A minibinder against T4 beta protein

The target is T4 beta protein from Actinomycetes, possibly a single domain of it. The binding site is mostly helical and combines exposed hydrophobic side chains with acidic and basic ones.

Target sequence: MAHSALTWVALRAKGGETSAITRMPRDHIHRVQPMMILDQASTAESQLSCAVRSAQHLHCHGRALAVDATDTEPSEFAPQGPLGALIDRLEAESDLFGSLPILPVVRHGATVQMAASIGRLGSETGTGVAVRLRPSAHLAVELARLLAAVRTPPSSTDIVLDLGFVESATTHTTDRVVSSVEAVKTTAEFRSLVLLSGSVPAQLDRRGAWRQDRHEEQLWHAATTQHTDVLFGDYGVVHPAPGQGWRARHVSVKYSCRAGWWYGRRPIPSPDDAESPSVDGPPRARAFRNVCRDLTDDAVFAGPDFSWGDHALSVAADGGAKGLGDSSKPIAFATSHHLAYLAGMGTAA

Starting minibinder, 84 residues: MSLLERLIRRLRELMSEEMIKKAFEELKEQGMSKEERKEEIRRIAYEEIKEMLRQLKDEEEKRELRREAFTLMEDARDIMNNLP

At the start, binder helix 3 covers target L96 and forms salt bridges with target E93 and D95. Helix 4 lies against target T22, C60 and F97 and pairs its acids with target R23 and R53. Residues not marked as the target's belong to the binder.

All structures and binding effects here are computed predictions, not laboratory measurements. Each design is built on the best one so far, called the reference, and compared with it.

1. Model output for I49L with F70Y: impaired binding. In the reference, I49 rests on target L96, and F70 sits among target T22, Q56, H57 and F97. The variant cannot be placed reliably. Tyrosine's hydroxyl may be hard to bury, or leucine's different branching may fit poorly.

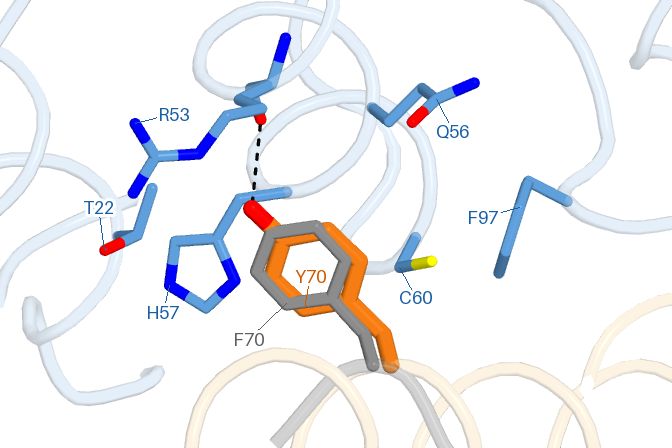
F70Y, with the old side chain gray, the new one orange, and target T22, R53, Q56, H57, C60 and F97 blue. Throughout, dashed lines are the polar contacts of just the one model drawn; the text follows the consensus of the predictions, so the two can differ.

2. The R42K, N82D variant is predicted to be a better binder than the reference. On helix 3, K42 gives up the arginine's salt bridge to target E93. On helix 4, N82 only grazes target K322, G323 and K329, whereas D82 forms a salt bridge with K329. The new pair plausibly outweighs the lost one, and both mutations are carried forward.

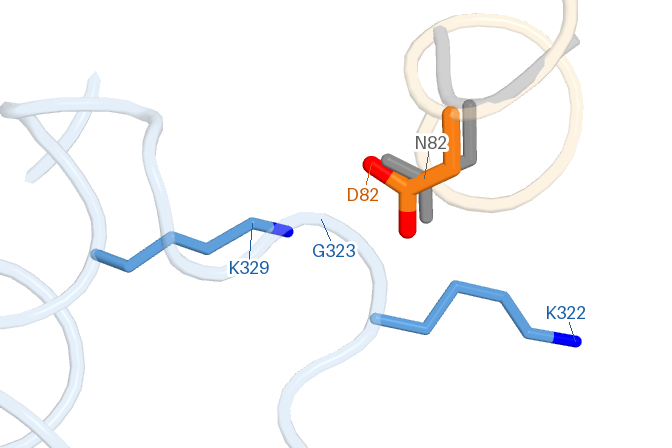
N82D with target K322, G323 and K329.

3. With R66I and R77D, the modelled interaction suffers greatly. In the reference, R66 hydrogen-bonds to the backbone of target L96 and lies against target L96 and F97, while R77 leans on target R53 despite their like charges. No trustworthy complex emerges. Isoleucine cannot make that side-chain hydrogen bond, and aspartate may be too short to replace the packing.

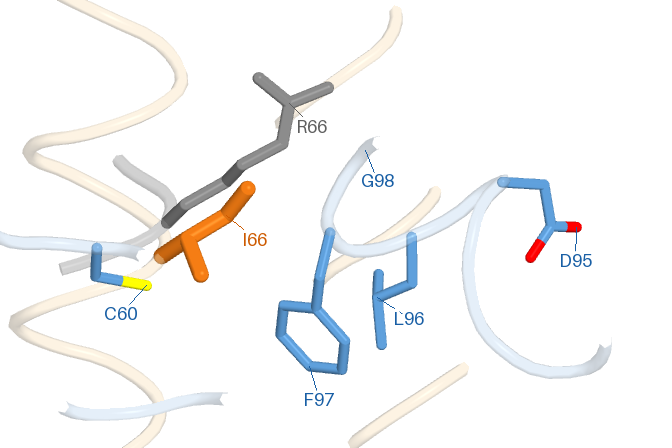
R66I with target C60, D95, L96, F97 and G98.

4. The pair Y46N and D78G underperforms the reference by a wide margin in the prediction. It removes a ring that covers target E93 and L96 and an acid that pairs with target R23, and the binder's placement becomes uncertain. Either loss could matter, and glycine may also loosen helix 4.

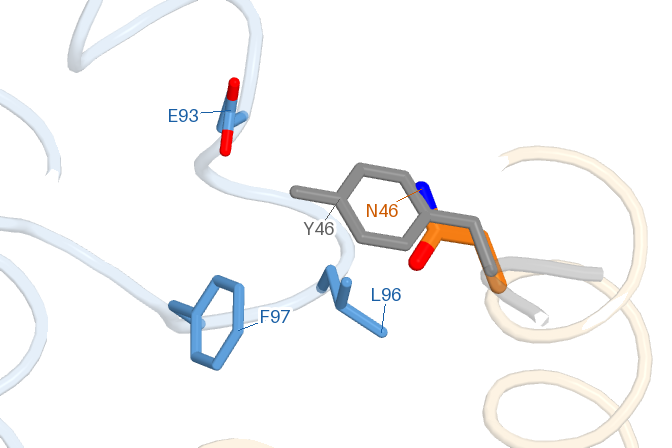
Y46N with target E93, L96 and F97.

5. Model output for D75E: severely impaired binding. D75 forms a salt bridge with target R23, but E75 hardly touches it, and a backbone hydrogen bond between E74 and that arginine also disappears. The charge is unchanged, so one extra methylene apparently spoils the geometry.

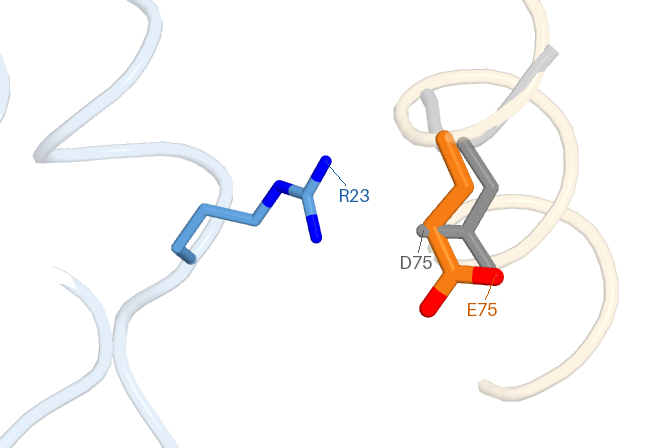
D75E with target R23.

6. The R66Y, D75E variant is expected to be a much worse binder than the reference. It has no dependable bound structure. Tyrosine may fail to reproduce the arginine's hydrogen bond to target L96, but D75E is very costly alone, so R66Y cannot be judged separately.

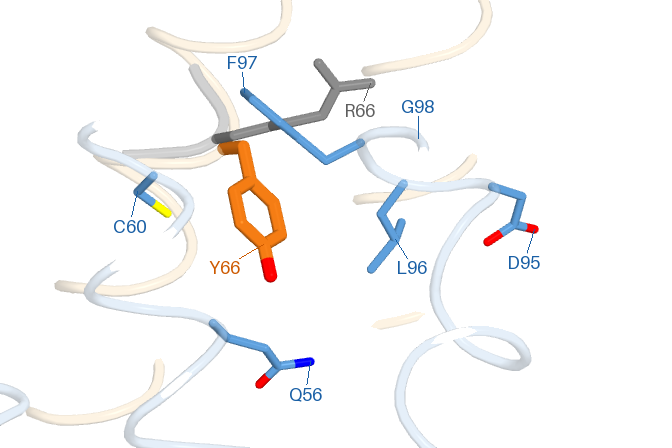
R66Y with target Q56, C60, D95, L96, F97 and G98.

7. With R63Q and L65F, the computed interaction benefits. Neither helix 4 position has a stable target contact beforehand. Afterwards Q63 brushes target H59 and C60, F65 still has no partner, and K21 comes near the like-charged target K322. These contacts do not explain the gain. This design becomes the reference.

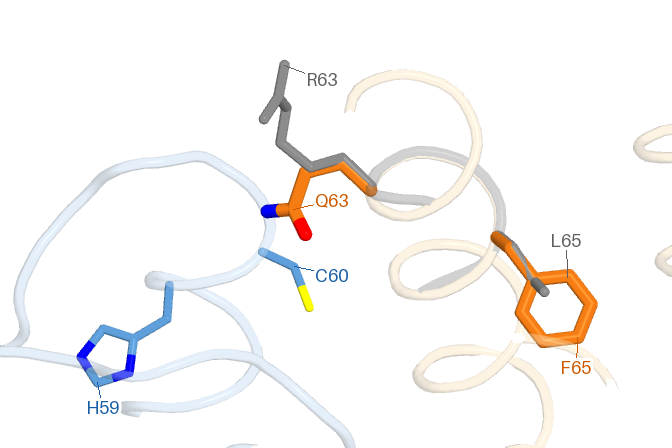
R63Q and L65F with target H59 and C60.

8. The pair I49V and R67E is predicted to fall far below the reference. V49 still meets target L96. E67 still lies on target C60 and H61 but lacks the arginine's hydrogen bond to the C60 backbone, and Y46 loses touch with target F97. An acid looks attractive here because R67 sits near target R26, yet the hydrogen bond may matter more. The smaller valine could also contribute.

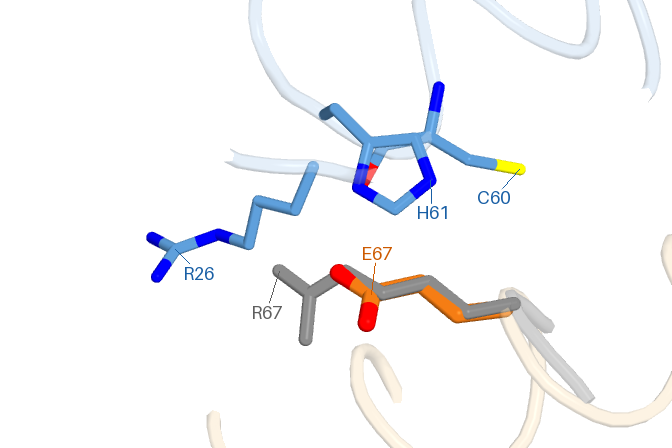
R67E with target R26, C60 and H61.

9. Model output for E25R with R66Q: essentially unaltered binding. Position 25, on helix 2, has no lasting target contact in either form. Q66 keeps the hydrogen bond to the target L96 backbone and rests on target L96 and F97, suggesting that a donor matters more here than a positive charge. Neither mutation is kept.

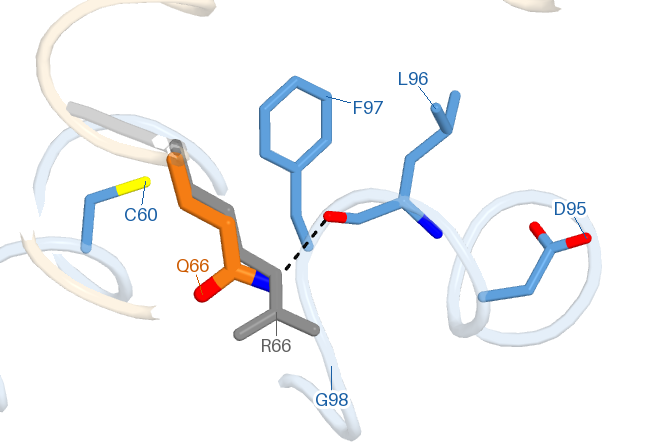
R66Q with target C60, D95, L96, F97 and G98.

10. The Y46L variant is a worse predicted binder than the reference. Tyrosine hydrogen-bonds to target E93 and spreads across target E93, L96 and F97, while leucine retains only L96. Hydrophobicity alone seems insufficient where an acid borders the nonpolar patch.

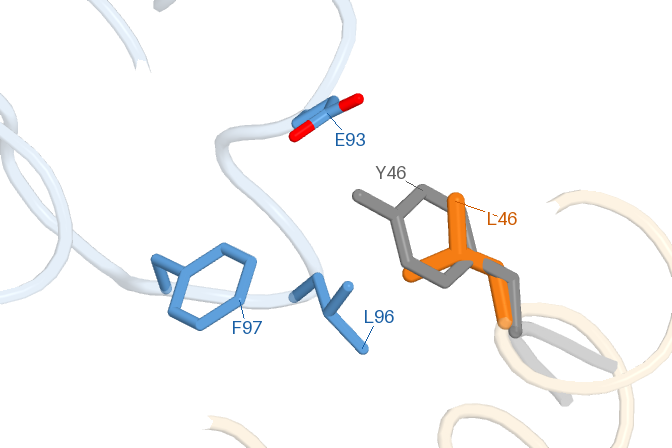
Y46L with target E93, L96 and F97.

11. With L53E and D75Q, the modelled interaction suffers badly. One mutation puts a charge where leucine meets hydrophobic target L96, and the other neutralizes a partner of target R23. Both are plausible causes, but the complex is too uncertain to show new contacts.

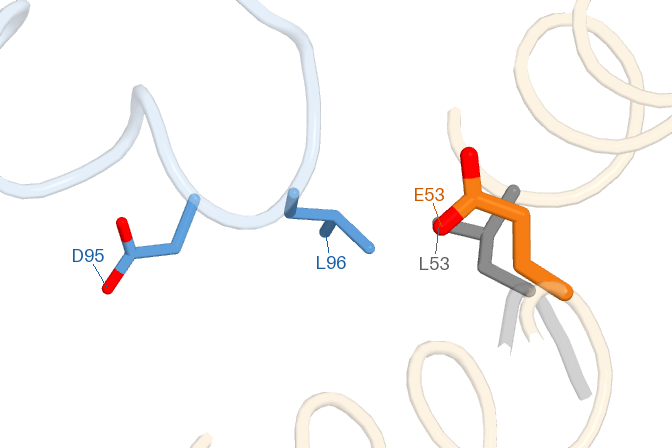
L53E with target D95 and L96.

12. The pair R77K and D82E greatly underperforms the reference in predicted binding. In the reference, R77 lies against target R53, and D82 at this stage only skims target K322, G323 and K329. The variant keeps both charges yet has no reliable placement, which hints that shape or length matters in at least one position.

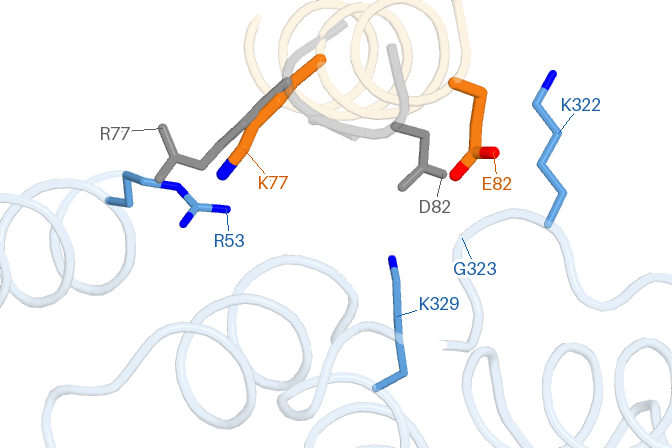
D82E and R77K with target R53, K322, G323 and K329.

13. Model output for L14E: improved binding. Neither leucine nor glutamate at this helix 1 position makes a persistent target contact, so the interface offers no explanation. An effect on the binder's fold or overall charge is possible. L14E joins the reference.

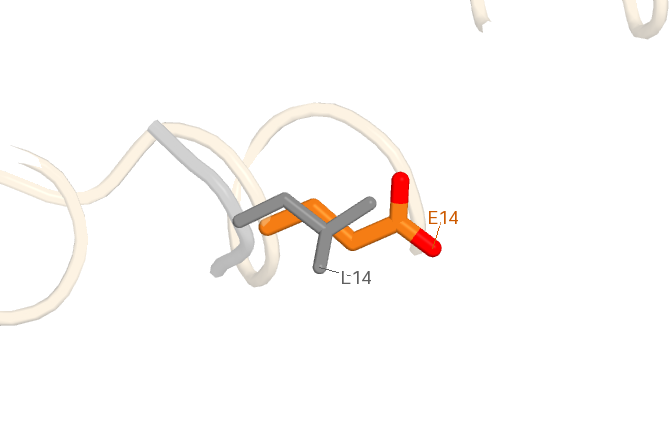
L14E, with no target residue near enough to draw.

14. The R66A, R77H variant is computed to be a far worse binder than the reference. Its position on the target is unresolved. Alanine lacks the donor and reach that R66 brings to target L96 and F97, and histidine may not replace R77 against target R53.

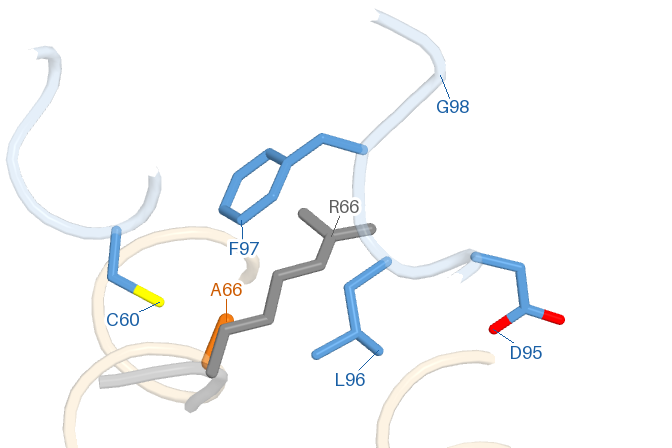
R66A with target C60, D95, L96, F97 and G98.

15. With M73L and D75E, the predicted interaction suffers heavily. L73 lightly touches target F97, where methionine has no regular contact, while E75 again loses the salt bridge to target R23. Given design 5, D75E is the likely cause.

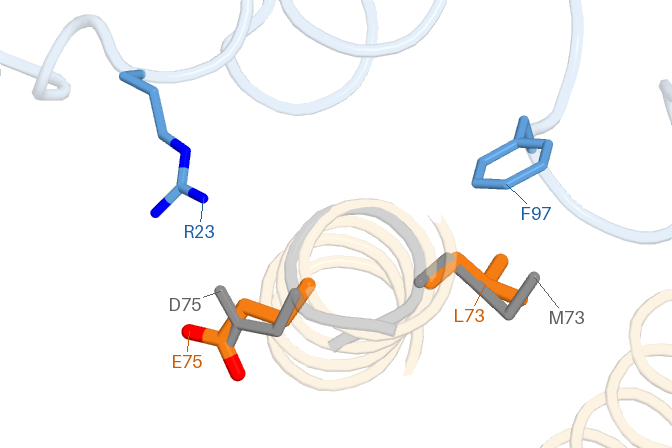
D75E and M73L with target R23 and F97.

16. The pair K50M and D82I is expected to trail the reference by far. M50 preserves the packing against target D95 and L96 but loses lysine's salt bridge to D95. D82 pairs with target K329 in this reference, whereas I82 holds no contact. Either lost charge pair could account for the drop.

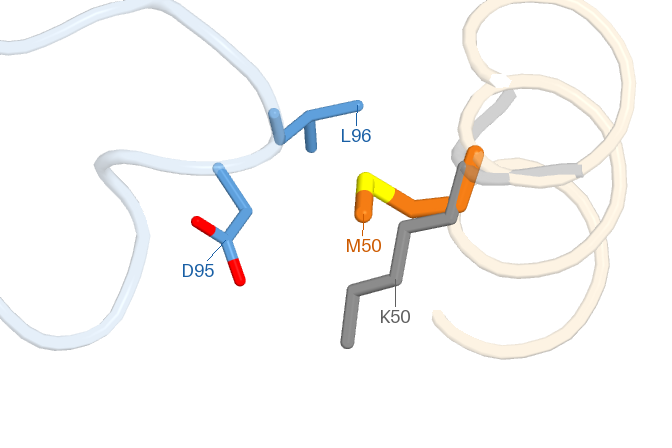
K50M with target D95 and L96.

The best overall is design 13, which carries L14E, R42K, R63Q, L65F and N82D. It is predicted to bind far better than the start, with a confidently modelled interface.

Final sequence: MSLLERLIRRLREEMSEEMIKKAFEELKEQGMSKEERKEEIKRIAYEEIKEMLRQLKDEEEKQEFRREAFTLMEDARDIMNDLP

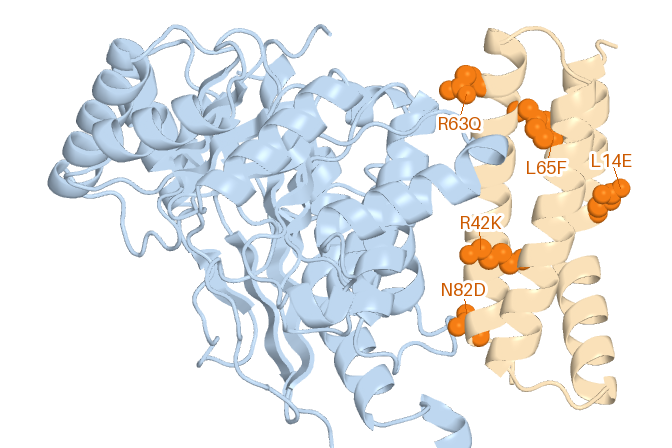
The final complex, with the target pale blue, the binder pale orange and side chains that differ from the start as orange spheres.

The predictions favor a binder that covers target L96 and F97 and surrounds them with well-fitted polar contacts. On helix 3, that means tyrosine at 46, hydrophobic I49 and L53, and lysine at 50 facing target D95. On helix 4, it means phenylalanine at 70 and long donors to the target backbone: arginine or glutamine at 66, and arginine at 67. E74 pairs with target R53, against which R77 also packs, while D75 and D78 meet target R23 and D82 can reach target K329. Away from the interface, glutamate is favored over leucine at 14.

The clearest changes to avoid, because each is modelled alone, are lengthening D75 to glutamate and trading Y46 for leucine. Paired mutations also argue, less directly, against losing the backbone hydrogen bonds, replacing R77 or placing an acid against target L96. In these predictions, the right charge is not enough without the right reach and shape.